User: The target is the His-Xaa-Ser system protein HxsD.

Target sequence: MADEQQPDLRLEFDESIHNVDAIKRAAYAMMKRAVCNIRMVDGVLVCELTAASDEPLEGLARDFRREVLDQDLRLSIEAQTEPLRNLVLGLAFSRVGQNGEVH

Starting antibody Fv: VH: QVQLQQPGTELVNPGASLKMSCKTSGYLFTSYPMHWVKQTPGQGLEWIGAIDPEDGETSYSQKFKGKATLTTDTSSSTAYMQLSSLTSEDSAVYYCARDDIPSLDYWGQGTSVTVSS VL: QIVLTQSPSSLAVSVGEKVTLSCKSSQSFPENSIFGLLIAWYQQKSGRSPKLLLHWADDRYSGVPDRFTGSGSGTDFTLTISSVKAEDLAVYYCQQQTPDGATFGGGTKLEIK

Predicted starting complex, target first:
């Protein structure tokens, strides 16, 4: 008897828009709420979720998608910090008595 | 460049409390949880706990509940660990380390704590 | 509750040899779950802080030489150094981390003959 479990949710993410690392981080953040399996099918990242409890699946799906977006933003901020740090170092070397500081 | 700065050494009396710092720079402090790790000679690395600076939420190894208290000061981008009721068994190096989920990508240089009379 | 068991506890090899270090986790996750990849590896040289080598079992961290590779999933993980250099003298730790906490393995000391 094949005992392969069907997931409770199947969520798809376009690889050209989403980073697989963001999806893995989202799954990690939600580990207590769902088990996640990720597959690549023709440029689409397919996330199969199995809920850890009897919570409403619509809420789980919404929260997972939000978490993916939050992790995408975090990764985007990391990618930007190196240029910002280089800019700050450049300003420190080029000025005395600094003015016009951002925040 | 990401940096985590810790005091190099602390010499303390038995029974005292010690609050040690981990001052960070080069990244957005509130975006990364901070972990604390103990290392004694011959025992390797031992996880103490973690704190999320965004909301102050903490988790602790069972061994360190009641011994360690983790806090942050977001205005100074600094994480703190307080150790209470110090004994000679608390003599160790204590690291802070940044959590780049799910791993510790930047580490402080460690604070060497010696508990003696 | 997670226990990571590393083996061997120490070994000595010559420069250029291939080494494989083992890490076994007491935590089992459902088959095909990405959580079966939650292992990081650290290198610690004497007198220094640990340095992240790999995370997600086989993802090499930025700046880490390609002679360091990871493999495994579920409960059995390995770190392989394809051609050991003298500078690889260190203790190697595996780590597993979840939102509830982390644990380290006991370490493997790699010595160079």
């Amino acid at each position: 008897m094949a005992d392969e479990q069907q997931p409770d949710l199947r969520l798809e993410f376009d690889e050209s828009i989403h980073n697989v690392d963001a999806i893995k981080r989202a799954a990690y953040a939600m580990m207590k709420r769902a088990v996640c399996n990720i597959r690549m099918v023709d440029g689409v990242l397919v996330c199969e979720l199995t809920a850890a409890s009897d919570e409403p699946l619509e809420g789980l799906a919404r929260d997972f998608r939000r978490e993916v977006l939050d992790q995408d933003l975090r990764l985007s901020i990391e990618a930007q910090t190196e240029p910002l740090r280089n800019l700050v170092l450049g300003l420190a070397f080029s000025r005395v008595g600094q003015n016009g500081e951002v925040h | 460049q990401v940096q985590l700065q810790q005091p190099g050494t602390e010499l303390v009396n038995p029974g005292a409390s010690l609050k040690m710092s981990c001052k960070t720079s080069g990244y957005l402090f509130t975006s990364y949880p901070m972990h604390w790790v103990k290392q004694t000679p011959g025992q390797g690395l031992e996880w103490i706990g973690a704190i999320d600076p965004e909301d102050g939420e903490t988790s602790y190894s069972q061994k360190f509940k009641g011994k360690a208290t983790l806090t942050t000061d977001t205005s100074s981008s600094t994480a703190y660990m307080q150790l209470s009721s110090l004994t000679s068994e608390d003599s160790a190096v204590y690291y802070c380390a940044r959590d780049d989920i799910p791993s510790l990508d930047y580490w402080g240089q460690g604070t060497s704590v010696t508990v003696s009379s | 509750q997670i226990v990571l068991t590393q083996s061997p506890s120490s070994l000595a090899v010559s420069v250029g040899e291939k080494v494989t270090l083992s890490c076994k986790s007491s935590q089992s996750f459902p088959e095909n779950s990405i959580f079966g990849l939650l292992i990081a590896w650290y290198q610690q040289k004497s007198g220094r802080s640990p340095k992240l080598l790999l995370h997600w079992a086989d993802d090499r961290y930025s700046g880490v030489p390609d002679r360091f590779t990871g493999s495994g999933s579920g409960t059995d993980f390995t770190l392989t150094i394809s051609s050991v250099k003298a500078e690889d003298l260190a203790v190697y730790y595996c780590q597993q981390q979840t939102p509830d906490g982390a644990t380290f393995g006991g370490g493997t000391k790699l010595e160079i003959k």

Advisor: All structures and binding outcomes here come from computation, and none from measurement.

User: Numbering sequentially along the antibody's heavy (H:) and light (L:) chains, what does L:D59E do?

Advisor: L:Asp59, in CDR-L2, forms a salt bridge with the target's Lys24 and lies near its like-charged Asp21. Predicted affinity is far lower with glutamate, and no reliable pose emerges. The extra length may misplace the charge between those two neighbors.

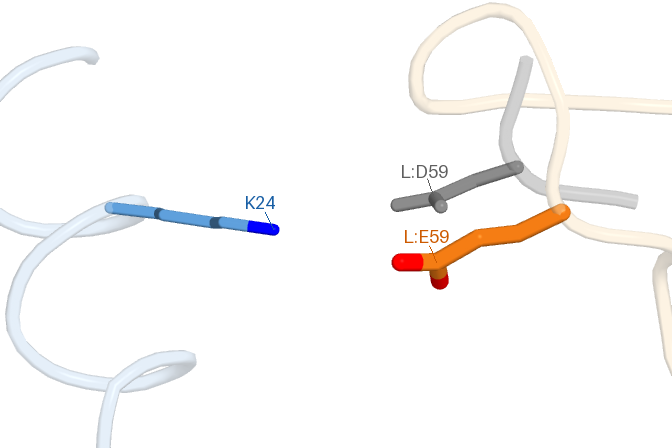
L:D59E beside Lys24, with the old side chain gray, the new one orange and target residues blue. Each close-up shows one of several predicted models, with close polar atoms joined by dashes; the text counts only contacts that most of the models share.

User: And L:D59T, at the same spot?

Advisor: This swap is predicted to bind worse, again with an uncertain pose. Threonine cannot form the salt bridge, so the site seems to favor both aspartate's charge and its length. The starting design remains the parent.

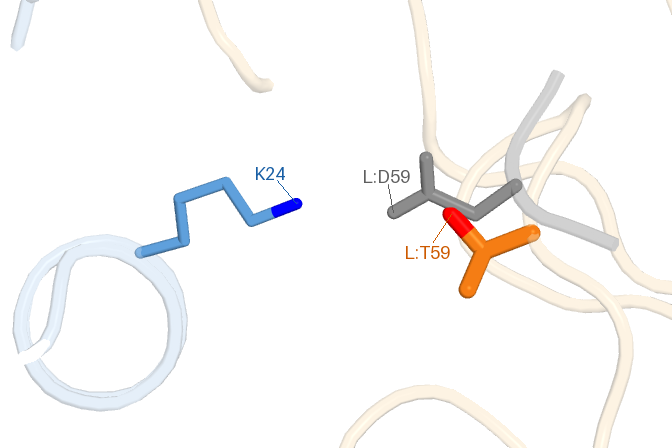
L:D59T near the target's Lys24.

User: What about H:Y32K + L:W56Q + L:Q97Y?

Advisor: H:Tyr32 rests against the target's Arg74 and Glu78, hydrogen-bonding to the latter. L:Trp56 lies against Lys24, and L:Gln97 hydrogen-bonds to Tyr28. The trio is predicted to bind far worse and has no dependable pose. Losing two aromatic surfaces could matter, but no single swap can be blamed.

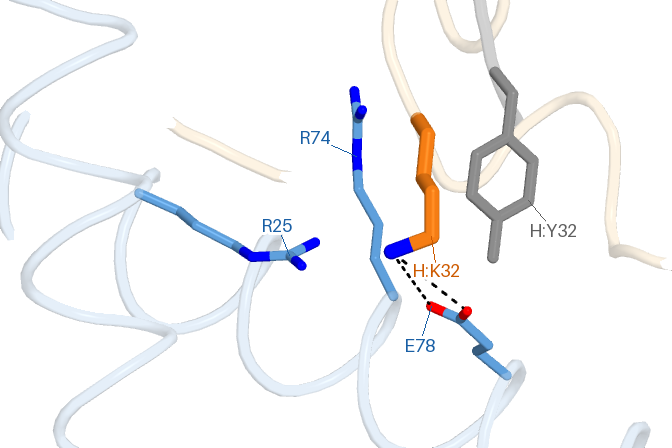
H:Y32K with the target's Arg25, Arg74 and Glu78.

User: H:Asp100, in CDR-H3, has a salt bridge with the target's Arg25. How does H:D100Y fare?

Advisor: Predicted affinity is higher, and this becomes the parent. H:Tyr100 makes a backbone hydrogen bond to Arg25 and leans on Leu75, while H:Arg98 gains a salt bridge with Glu78. A longer side chain without negative charge may suit this spot, which has acidic target residues nearby.

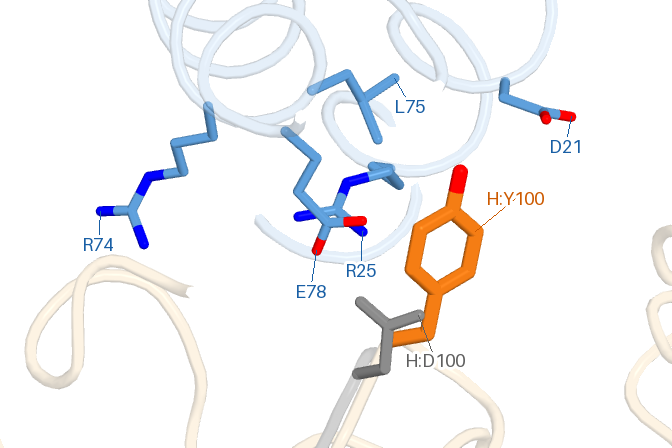
H:D100Y among the target's Asp21, Arg25, Arg74, Leu75 and Glu78.

User: What happens with H:Y100D + L:A57I + L:T98N?

Advisor: The first swap removes that new tyrosine. L:Ala57 has no consistent target contact, while L:Thr98, in CDR-L3, makes a backbone hydrogen bond to Tyr28 and touches Met31. The variant is predicted to bind far worse, with no trustworthy pose. Undoing the previous gain probably contributes, though the other swaps may too.

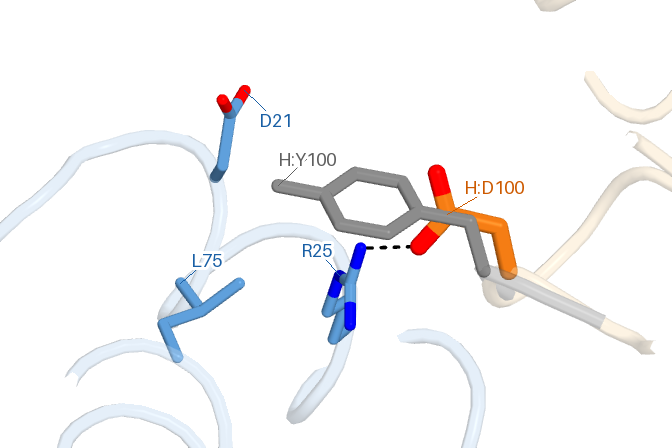
H:Y100D with the target's Asp21, Arg25 and Leu75.

User: L:Ser33, in CDR-L1, only grazes the target's strand at Val35, Cys36 and Asn37. What does L:S33R give?

Advisor: It gives lower predicted affinity. Arginine merely brushes Asn37. L:Asn32 gains contact with Val35, but L:Phe35 loses it, and L:Ile34 loses its backbone-to-backbone hydrogen bond with Cys36. The bulky side chain seems to shift the loop along the strand.

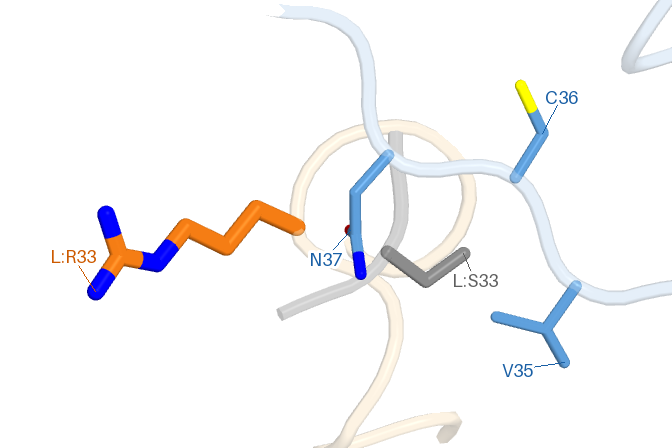
L:S33R beside the target's Val35, Cys36 and Asn37.

User: How about H:Y100L + L:I34F?

Advisor: H:Tyr100 contacts the target's Arg25 and Leu75, and L:Ile34 sits against Lys24 and Ile38 while bonding to Cys36. Predicted affinity is far lower, and the placement is uncertain. A phenyl ring may crowd the space between helix and strand, but its effect cannot be separated from the leucine's.

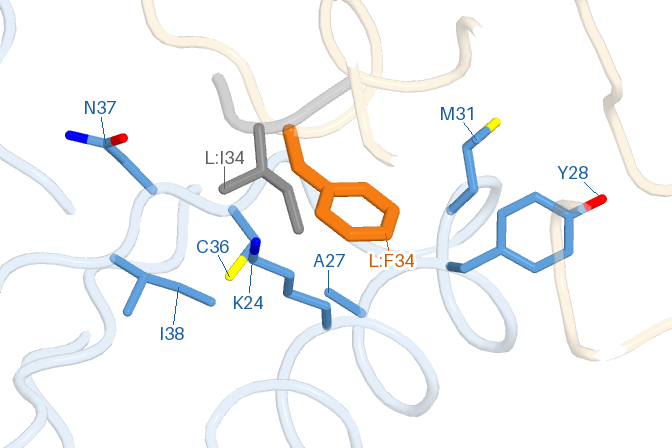
L:I34F laid onto the parent's pose, near the target's Lys24, Cys36 and Ile38.

User: L:Asp100, in CDR-L3, forms a salt bridge with the target's Lys32. What does L:D100H do?

Advisor: It is predicted to bind far worse, and no convincing pose is found. Histidine offers the lysine no negative charge, which suggests that this pairing helps anchor the loop.

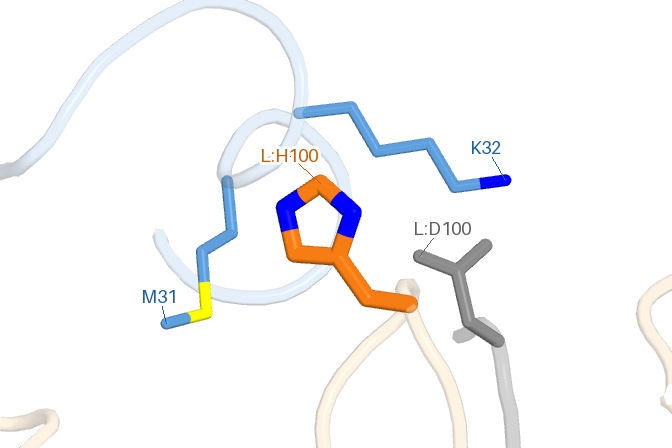
L:D100H with the target's Met31 and Lys32.

User: What comes of L:N32D + L:T98N?

Advisor: L:Asn32 skims the target's Asn37, and L:Thr98 contacts Tyr28 and Met31. The pair is predicted to bind worse. L:Asp32 skims Cys36 and Asn37, and L:Asn98 keeps both of threonine's interactions, so the contacts don't explain the drop.

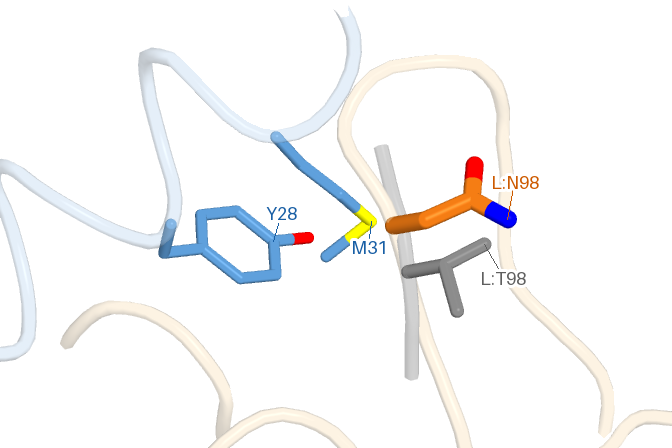
L:T98N beside the target's Tyr28 and Met31.

User: L:Gln97 hydrogen-bonds to the target's Tyr28. How does L:Q97E compare?

Advisor: Predicted affinity is lower. Glutamate keeps that bond and adds one through the backbone, and L:Leu38 reaches Met31. However, H:Tyr100 loses its hydrogen bond to Arg25, and H:Ile101 loses contact with the same residue. Placing an unpaired charge in the interface may be the cost.

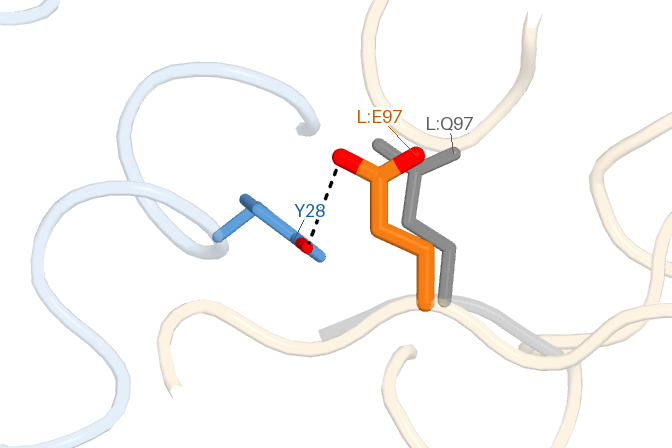
L:Q97E next to the target's Tyr28.

User: What about H:S31L + H:Y32H + H:T58I?

Advisor: In CDR-H1, H:Ser31 makes a backbone hydrogen bond to the target's Arg74, and H:Tyr32 touches and hydrogen-bonds to Glu78. H:Thr58, in CDR-H2, has no lasting contact. The combination is predicted to bind better and becomes the parent.

H:Leu31 keeps the backbone bond and now lies against Arg74 and Glu78. H:His32 preserves tyrosine's interactions, H:Ile58 stays clear of the target, and H:Tyr100 loses its hydrogen bond to Arg25. Leucine covering the carbon stems of two charged residues is a plausible benefit, but no trial isolates it.

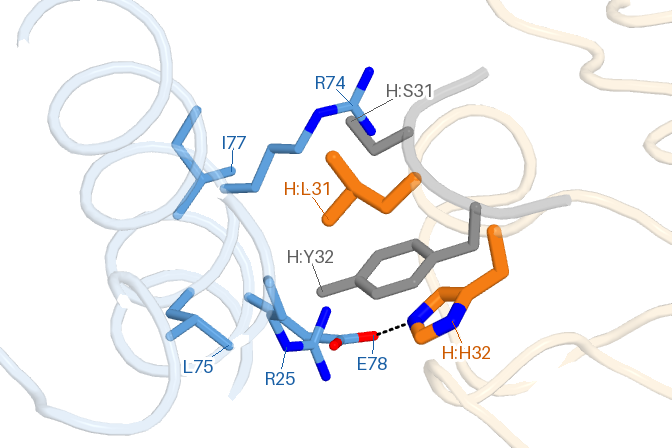
H:S31L + H:Y32H near the target's Arg74, Ile77 and Glu78.

User: L:Pro30, in CDR-L1, rests on the target's Val35. What does L:P30F change?

Advisor: Predicted affinity is about the same, so the parent stays. Phenylalanine also rests on Val35, while L:Ile34 loses contact with Lys24. Either nonpolar ring seems adequate here.

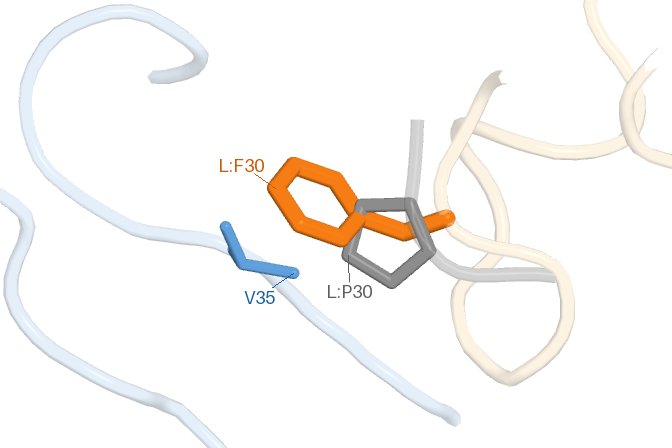
L:P30F against the target's Val35.

User: And H:T30F + L:G36A?

Advisor: H:Thr30 just brushes the target's Arg74, and L:Gly36 has no regular contact. This pair is predicted to bind better, and both swaps carry forward into a new parent. H:Phe30 still only brushes Arg74, L:Ala36 stays off the target, and L:Phe35 loses contact with Val35. Those contacts don't account for the gain. Alanine might stiffen CDR-L1, but that is conjecture.

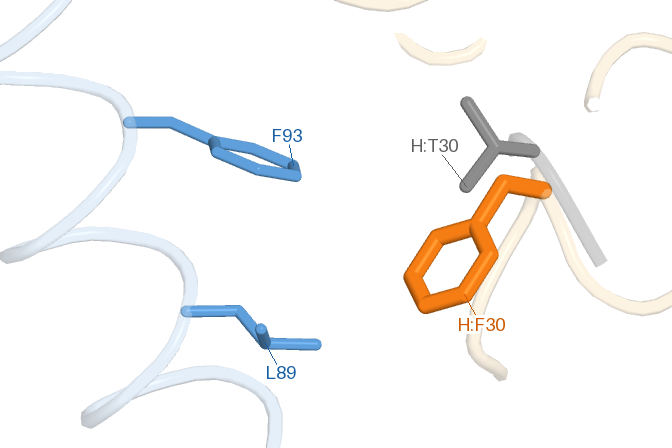
H:T30F with the target's Leu89 and Phe93.

User: How does H:Y27P + H:I101V + L:T98H turn out?

Advisor: H:Tyr27 lightly touches the target's Glu78 and Arg85, H:Ile101 lies against Arg25 and Tyr28, and L:Thr98 contacts Tyr28 and Met31. Predicted affinity is far lower.

H:Pro27 has no consistent contact, and H:Val101 keeps isoleucine's partners. L:His98 retains the backbone bond to Tyr28 but leaves Met31, as does L:Phe29. H:Leu31 also comes off Glu78, and L:Ser33 trades a hydrogen bond to Cys36 for one to Asn37. Uncovering Met31 may outweigh small gains at Arg25 and Ala27, though the swaps' shares are unknown.

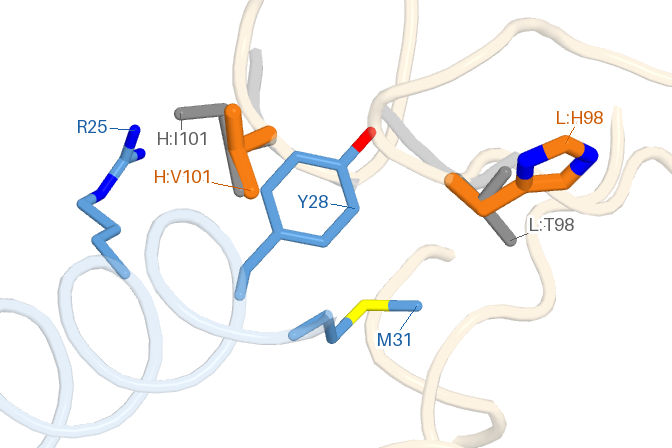
H:I101V + L:T98H with the target's Arg25, Tyr28 and Met31.

User: In the parent, H:Tyr100 now only grazes the target's Arg25. What does H:Y100R do?

Advisor: It is predicted to bind about as well, and tyrosine stays. Arginine forms a salt bridge with Glu78 and a backbone hydrogen bond to Arg25, but brings its positive charge close to Arg25's. H:Tyr27 and H:Arg98 reach Glu82 and H:Leu31 reaches Ile77, while H:His32 no longer lies against Glu78. Attraction and repulsion may roughly cancel.

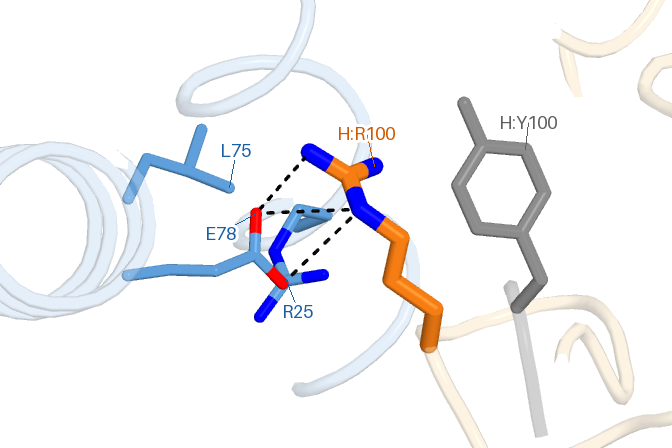
H:Y100R among the target's Arg25, Leu75 and Glu78.

User: What about H:L28P + L:F35W?

Advisor: H:Leu28 skims the target's Ile77, Glu78 and Arg85, while L:Phe35 nestles against Ala27, Tyr28 and Met31. The variant is predicted to bind worse.

Tryptophan keeps those partners and adds Val35, but L:Ser33 loses its hydrogen bond to Cys36. Proline no longer reaches Arg85, and H:Leu31 and H:His32 stop lying against Glu78, although H:Leu31 gains Ile77. Either swap could be distorting its loop.

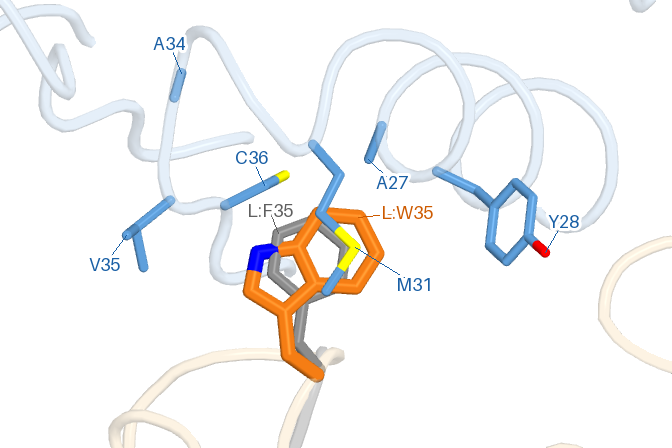
L:F35W near the target's Ala27, Tyr28, Met31 and Val35.

User: Which design comes out best overall?

Advisor: It is the one carrying H:T30F + H:S31L + H:Y32H + H:T58I + H:D100Y + L:G36A. It is predicted to bind far better than the start, with a confidently modelled interface.

Final sequence: VH: QVQLQQPGTELVNPGASLKMSCKTSGYLFFLHPMHWVKQTPGQGLEWIGAIDPEDGEISYSQKFKGKATLTTDTSSSTAYMQLSSLTSEDSAVYYCARDYIPSLDYWGQGTSVTVSS VL: QIVLTQSPSSLAVSVGEKVTLSCKSSQSFPENSIFALLIAWYQQKSGRSPKLLLHWADDRYSGVPDRFTGSGSGTDFTLTISSVKAEDLAVYYCQQQTPDGATFGGGTKLEIK

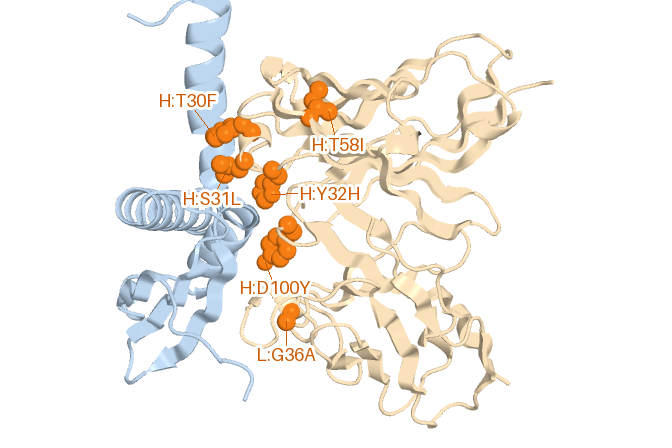
The whole final complex, with the target pale blue, the binder pale orange and the changed side chains as orange spheres.

User: So what does this target want from a binder?

Advisor: The predictions favor nonpolar cover over the helix face bearing the target's Ala27, Tyr28 and Met31. H:Ile101, H:Pro102, L:Phe29, L:Phe35, L:Leu38, L:Thr98 and L:Pro99 supply it. Along the neighboring strand, they favor a nonpolar ring at L:30, a small serine at L:33, and L:Ile34 with its backbone bonded to Cys36.

Around that core, they favor aspartate at L:100 to pair with Lys32, and L:Trp56 against Lys24. Aspartate also beats both alternatives tried at L:59, although its salt bridge is absent from the final model. At Arg74 and Glu78, the best design uses nonpolar H:Leu31, hydrogen-bonding H:His32, and H:Glu54 in a salt bridge with Arg74. At H:100, tyrosine or arginine appears preferable to aspartate.

The predictions argue against replacing either light-chain aspartate, putting arginine at L:33, or adding a negative charge at L:97. Larger rings at L:34 and L:35, histidine at L:98 and prolines in CDR-H1 also look risky, though each appears only alongside other swaps.